Student: Which surface does this minibinder cover on its target, the assimilatory nitrite reductase small subunit from Paenibacillaceae?

Target: MGDFTKTITIGRVEEFPVQLGRVVQIGEEQVCVFRLSDGSMYALEDKSPYRGGPLSEGIVSGKYVYDPLYDWKICLESGQVQAPDTGQVKTYPLQVIDNIVSINMECR

Starting binder: RIDPDALVAGLTPQEIVRYAHENHGRIMDDRDFRSRFFERSFERFLARAGVDAGEARPITRARFRAFLRAAAQRLQDPAEAERELVAFLRSQ

Computed backbone of the complex, before any changes:
Amino acid sequence: MGDFTKTITIGRVEEFPVQLGRVVQIGEEQVCVFRLSDGSMYALEDKSPYRGGPLSEGIVSGKYVYDPLYDWKICLESGQVQAPDTGQVKTYPLQVIDNIVSINMECR
Amino acid sequence: RIDPDALVAGLTPQEIVRYAHENHGRIMDDRDFRSRFFERSFERFLARAGVDAGEARPITRARFRAFLRAAAQRLQDPAEAERELVAFLRSQ
């Protein structure tokens, strides 16, 4: 699955607000990028598993984002929805090299 | 167990920001408390901003919650946080 990936530069670290989601448009995909106060960064699809609420509008606390429509708790690291809810959010590998943020996108 | 409706009713907007800073664990650990705390806080800030609650869009509510949490995490000056949140609501 996904034999090829492309690395897409999406900006410098300073362009991403701390503890808030920011949407980056990549082709037809909307990717929400989170920058945490501890310096870690995560990329998830900007769509909650239930009814598609934009995760970029959700509360960020710890290593979690909370869905803005239904308050589902979603792990930023794994994309896994936490109990008692269920579901999964697509994650994108992300790296920071010399303050440049890039994500890996699957190609067909 | 603290009732978030009664709690927020007794707080000014600045005190809400300070409470969110000082009590973030309690707020985030309990979905019912969290939901009610943020909803009551949204209503208080709408009133402070002079914005009719019936005119607030669902996306405005979501953004307010995220901004309040972010401001509470960074808290150096509750008065500044209040001004920023009120300005945000007025711009909607």

Tutor: It covers strands bearing the target's hydrophobic L20, I59 and Y66, and loops carrying its acidic E57, D71 and D85. Every structure and outcome here is predicted rather than measured. Each trial makes one replacement in the template, the best design so far, and only a variant that beats it is carried forward.

Student: What does R34K do in the binder's helix 3?

Tutor: It comes out behind in the prediction. R34 rests against target Y66 and forms a salt bridge with target D71, while the lysine variant has no reliable placement. The charge is unchanged, so arginine's reach and flat guanidinium group probably matter.

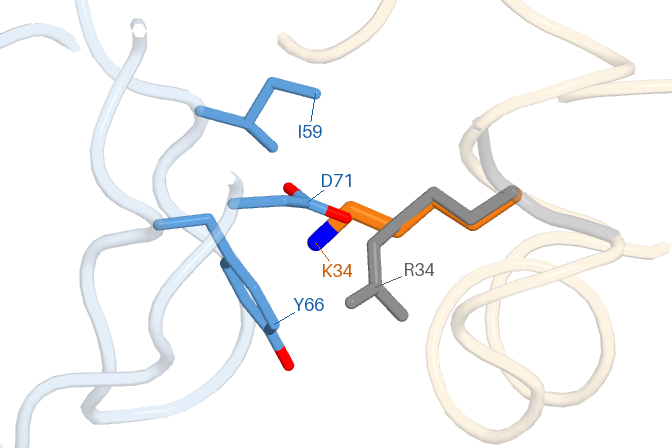
R34K overlaid on the template's pose, with the old side chain gray, the new one orange, and target I59, Y66 and D71 blue. The close-ups each come from a single predicted structure, whose polar contacts are dashed; a bond that most other predictions lack is treated as absent in the text.

Student: And M28F, in helix 2?

Tutor: By the model, it is less likely to bind. M28 nestles against target I59, S61 and Y66, and with phenylalanine the binder's position becomes uncertain. A rigid ring may not fit where flexible methionine does.

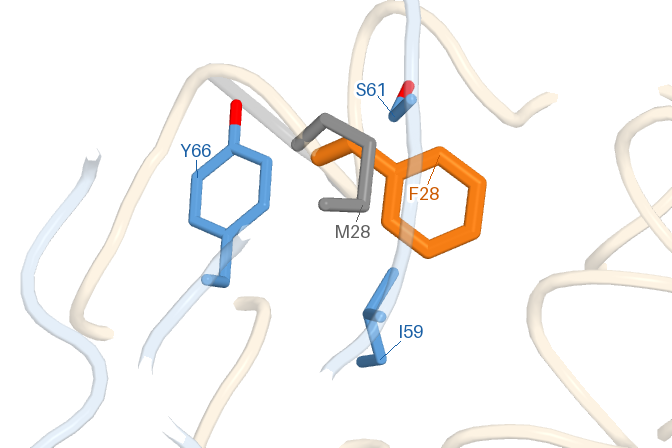
M28F overlaid on the template's pose, beside target I59, S61 and Y66.

Student: What about R74L, in helix 4?

Tutor: That comes out ahead and becomes the template. Arginine has no lasting contact with the target, whereas leucine lies against its V18 and Q19, plausibly adding nonpolar packing.

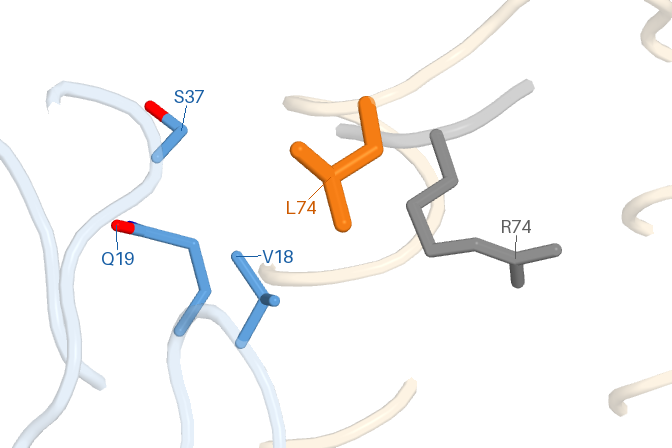
R74L with target V18, Q19 and S37.

Student: How does A66D fare in the same helix?

Tutor: It falls far behind in the prediction. Alanine only grazes target L20, E57, G58 and I59, and aspartate leaves no convincing complex. A negative charge beside the target's E57 is a likely cause.

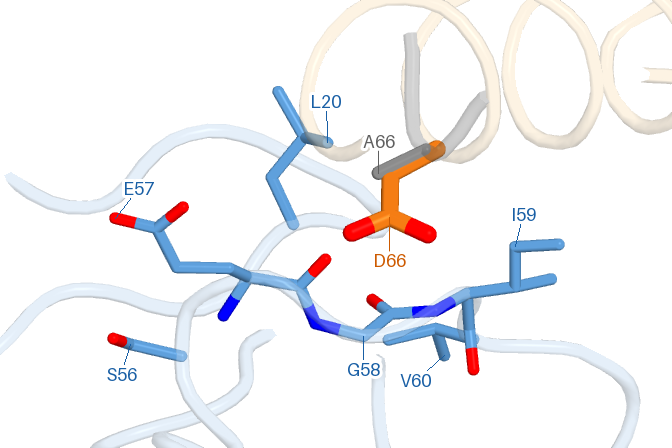
A66D overlaid on the template's pose, near target L20 and S56 through V60.

Student: What happens with L74Q?

Tutor: The model makes binding far less likely. Leucine's packing against target V18 and Q19 gives way to an uncertain arrangement. Glutamine's polar amide seems a poor substitute for a compact hydrocarbon here.

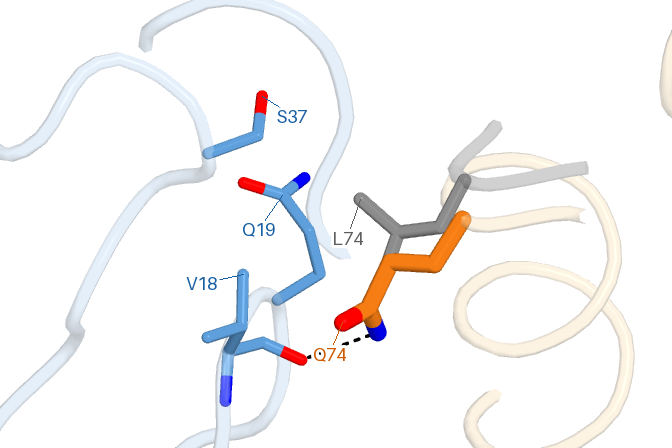
L74Q with target V18, Q19 and S37.

Student: And A66K?

Tutor: Lysine comes out ahead and is kept. Where alanine hardly reaches the target, K66 packs against its L20 and E57, hydrogen-bonds to its S56 backbone and forms a salt bridge with E57. Binder R65 loses its bridge to target D71, and binder A70 its contact with target Q19. Taken with the aspartate trial, this suggests that complementing E57's charge is worth those losses.

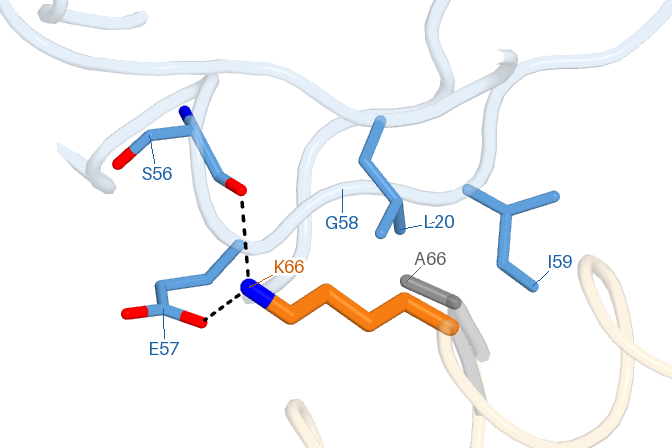
A66K with target L20 and S56 through I59.

Student: What does F38S do in helix 3?

Tutor: It is far less likely to bind, by the model. F38 leans on target I59, and the serine variant cannot be placed with confidence. A small polar group presumably leaves that hydrophobic side chain poorly covered.

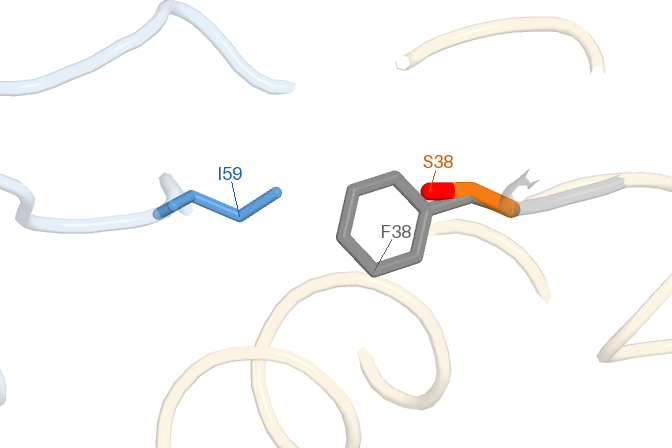
F38S overlaid on the template's pose, beside target I59.

Student: How about R34N?

Tutor: The prediction puts it far behind. Asparagine hydrogen-bonds to target D71, but gives up arginine's salt bridge and its packing against target Y66 and D71. Elsewhere, binder R65 regains its bridge, while binder Q73 loses a hydrogen bond to target Q19. With lysine also behind, the position appears to need arginine's shape as well as its charge.

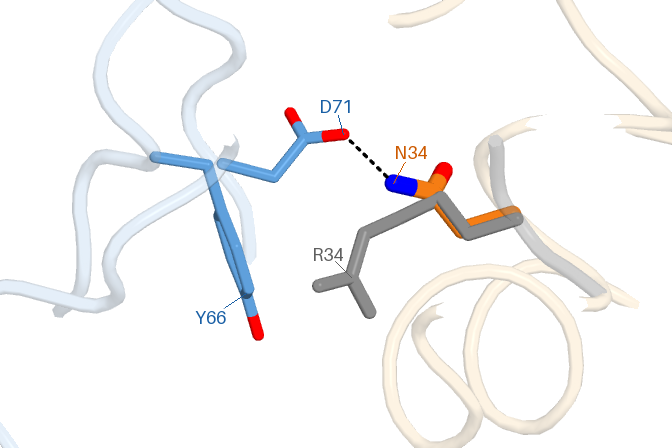
R34N with target Y66 and D71.

Student: And M28Y?

Tutor: It comes out far behind. Methionine's fit against target I59, S61 and Y66 is replaced by no dependable binding arrangement. Both aromatic replacements trail, which suggests limited room for a ring.

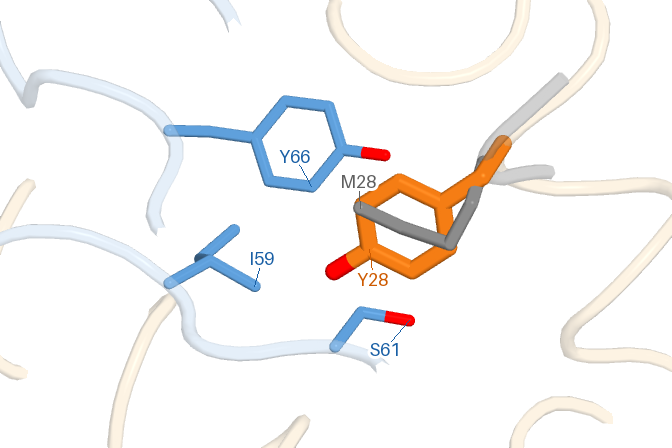
M28Y with target I59, S61 and Y66.

Student: What comes of R63A, in helix 4?

Tutor: Binding becomes less likely in the model. R63 lies along target E57 and pairs with its charge, while alanine scarcely reaches it. Binder Q73 also loses its packing against target Q19, and the return of binder R65's bridge apparently does not compensate.

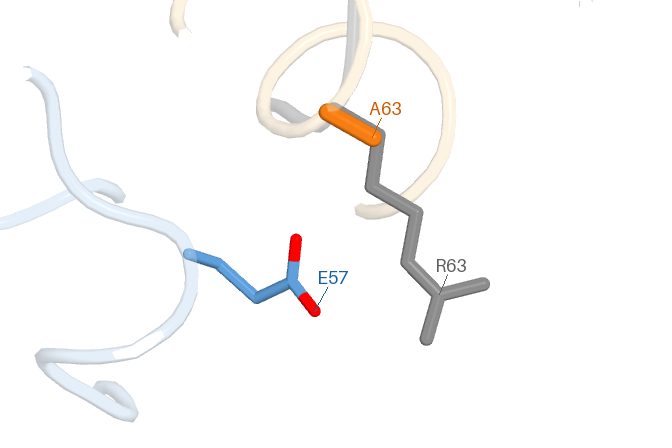
R63A with target E57.

Student: What about S35Q, in helix 3?

Tutor: This replacement comes out ahead and joins the template. Serine makes no consistent contact, but the longer glutamine reaches target D71 with a hydrogen bond. Binder R65 also recovers its salt bridge to that aspartate, so the benefit may come from either interaction or both.

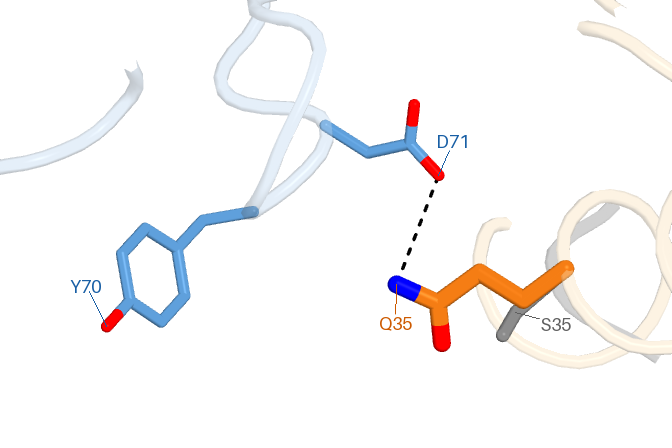
S35Q with target Y70 and D71.

Student: How does R63I fare?

Tutor: It lands far behind in the prediction. Isoleucine still packs against target E57 but cannot form arginine's salt bridge, and the binder's own I59 loses contact with that glutamate. Both replacements at this position point to a need for charge, though the contacts do not settle why isoleucine costs so much.

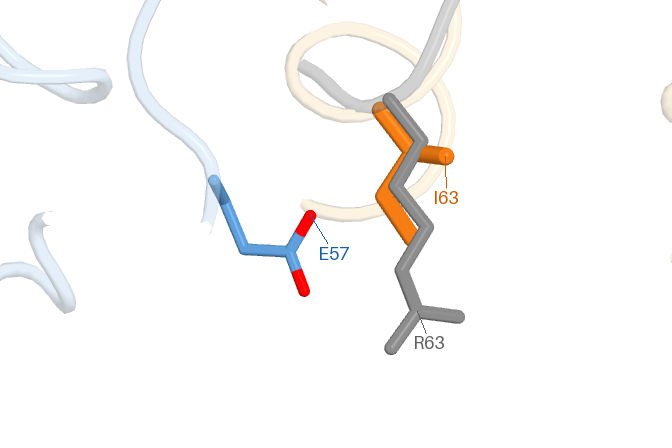
R63I with target E57.

Student: And L74Y?

Tutor: It is less likely to bind, by the model. Tyrosine only brushes target V18 and Q19, where leucine packs, and binder F67 and A70 both lose contact with target L20. The larger ring may disturb how helix 4 sits.

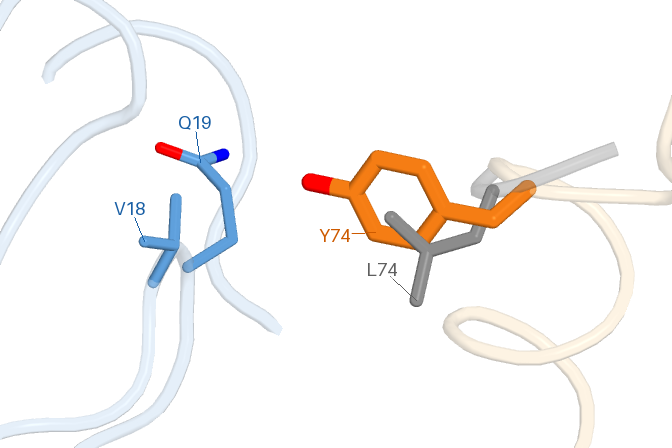
L74Y with target V18 and Q19, the template overlaid on the variant's pose.

Student: What does R69A do in helix 4?

Tutor: It comes out far ahead and becomes the template. R69 touches target I59 and hydrogen-bonds to target S61, and alanine keeps only the I59 contact. However, binder H24 now hydrogen-bonds to target S61, and binder Q73 to the backbone of target V60. Removing a bulky side chain may let these other residues settle against the strand.

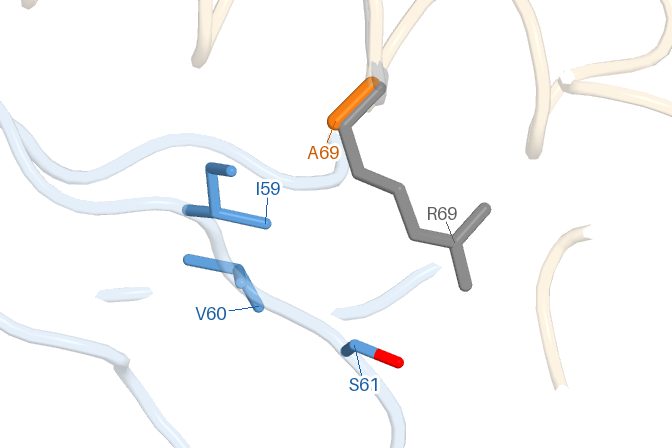
R69A with target I59, V60 and S61.

Student: How does L74Y fare on this template?

Tutor: It comes out behind here too. This time tyrosine retains leucine's packing against target V18 and Q19, and adds packing and a hydrogen bond with target S37. The contacts do not explain the result, and having more of them is no guarantee of a better prediction.

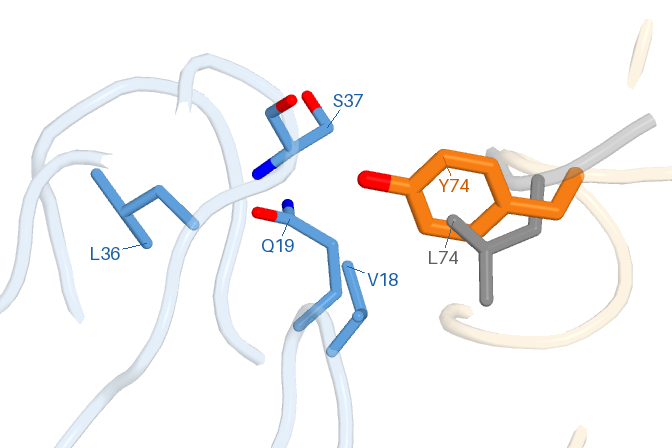
L74Y with target V18, Q19, L36 and S37.

Student: And K66H?

Tutor: The model rates it less likely to bind. Like lysine, histidine contacts target L20, E57 and the S56 backbone. It adds packing against target I59 and a hydrogen bond to the E57 backbone, and binder A70 regains target Q19. But the salt bridge to E57 disappears. Histidine is mostly neutral, so charge again looks important.

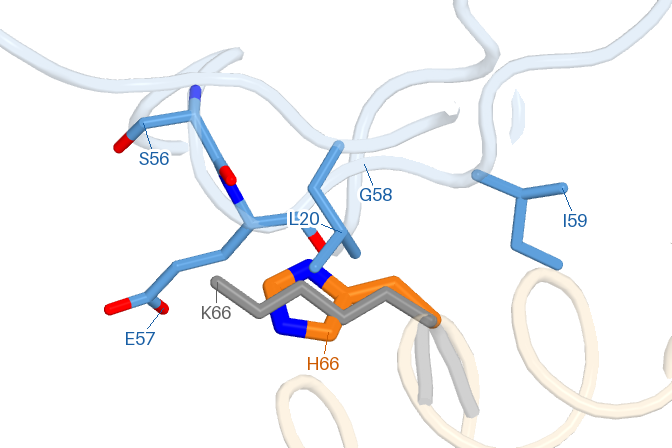
K66H with target L20 and S56 through I59.

Student: Which design is best overall?

Tutor: The one carrying S35Q, A66K, R69A and R74L. It comes out far ahead of the start, with a confidently predicted interface.

Its sequence: RIDPDALVAGLTPQEIVRYAHENHGRIMDDRDFRQRFFERSFERFLARAGVDAGEARPITRARFRKFLAAAAQLLQDPAEAERELVAFLRSQ

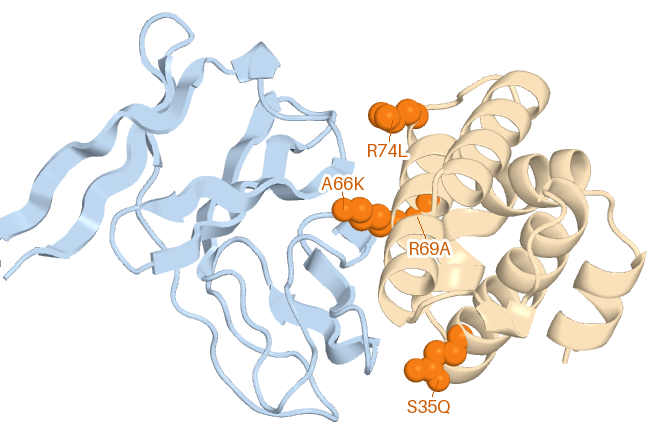
The final complex, with the target pale blue, the binder pale orange and side chains that differ from the start as orange spheres.

Student: So what does this target want from a binder?

Tutor: The predictions favor well-fitted nonpolar side chains over the strands: the binder's flexible M28 and aromatic F38 against target I59, and its L74 against target V18 and Q19. Binder F67 and A70 cover target L20, though neither is varied here. A small residue at binder position 69 is favored, apparently leaving room for hydrogen bonds to target V60 and S61.

For the target's acidic residues, the predictions favor positive charges and hydrogen-bond donors with enough reach. Binder R63 and K66 meet target E57, while binder R34, Q35 and R65 gather around target D71. Binder R31 pairs with target D85, but like R65 it is never replaced.

In the binder, they argue against aromatic rings at 28, a small polar residue at 38, glutamine or tyrosine at 74, giving up arginine at 34 or 63, and a neutral or, especially, negative side chain at 66.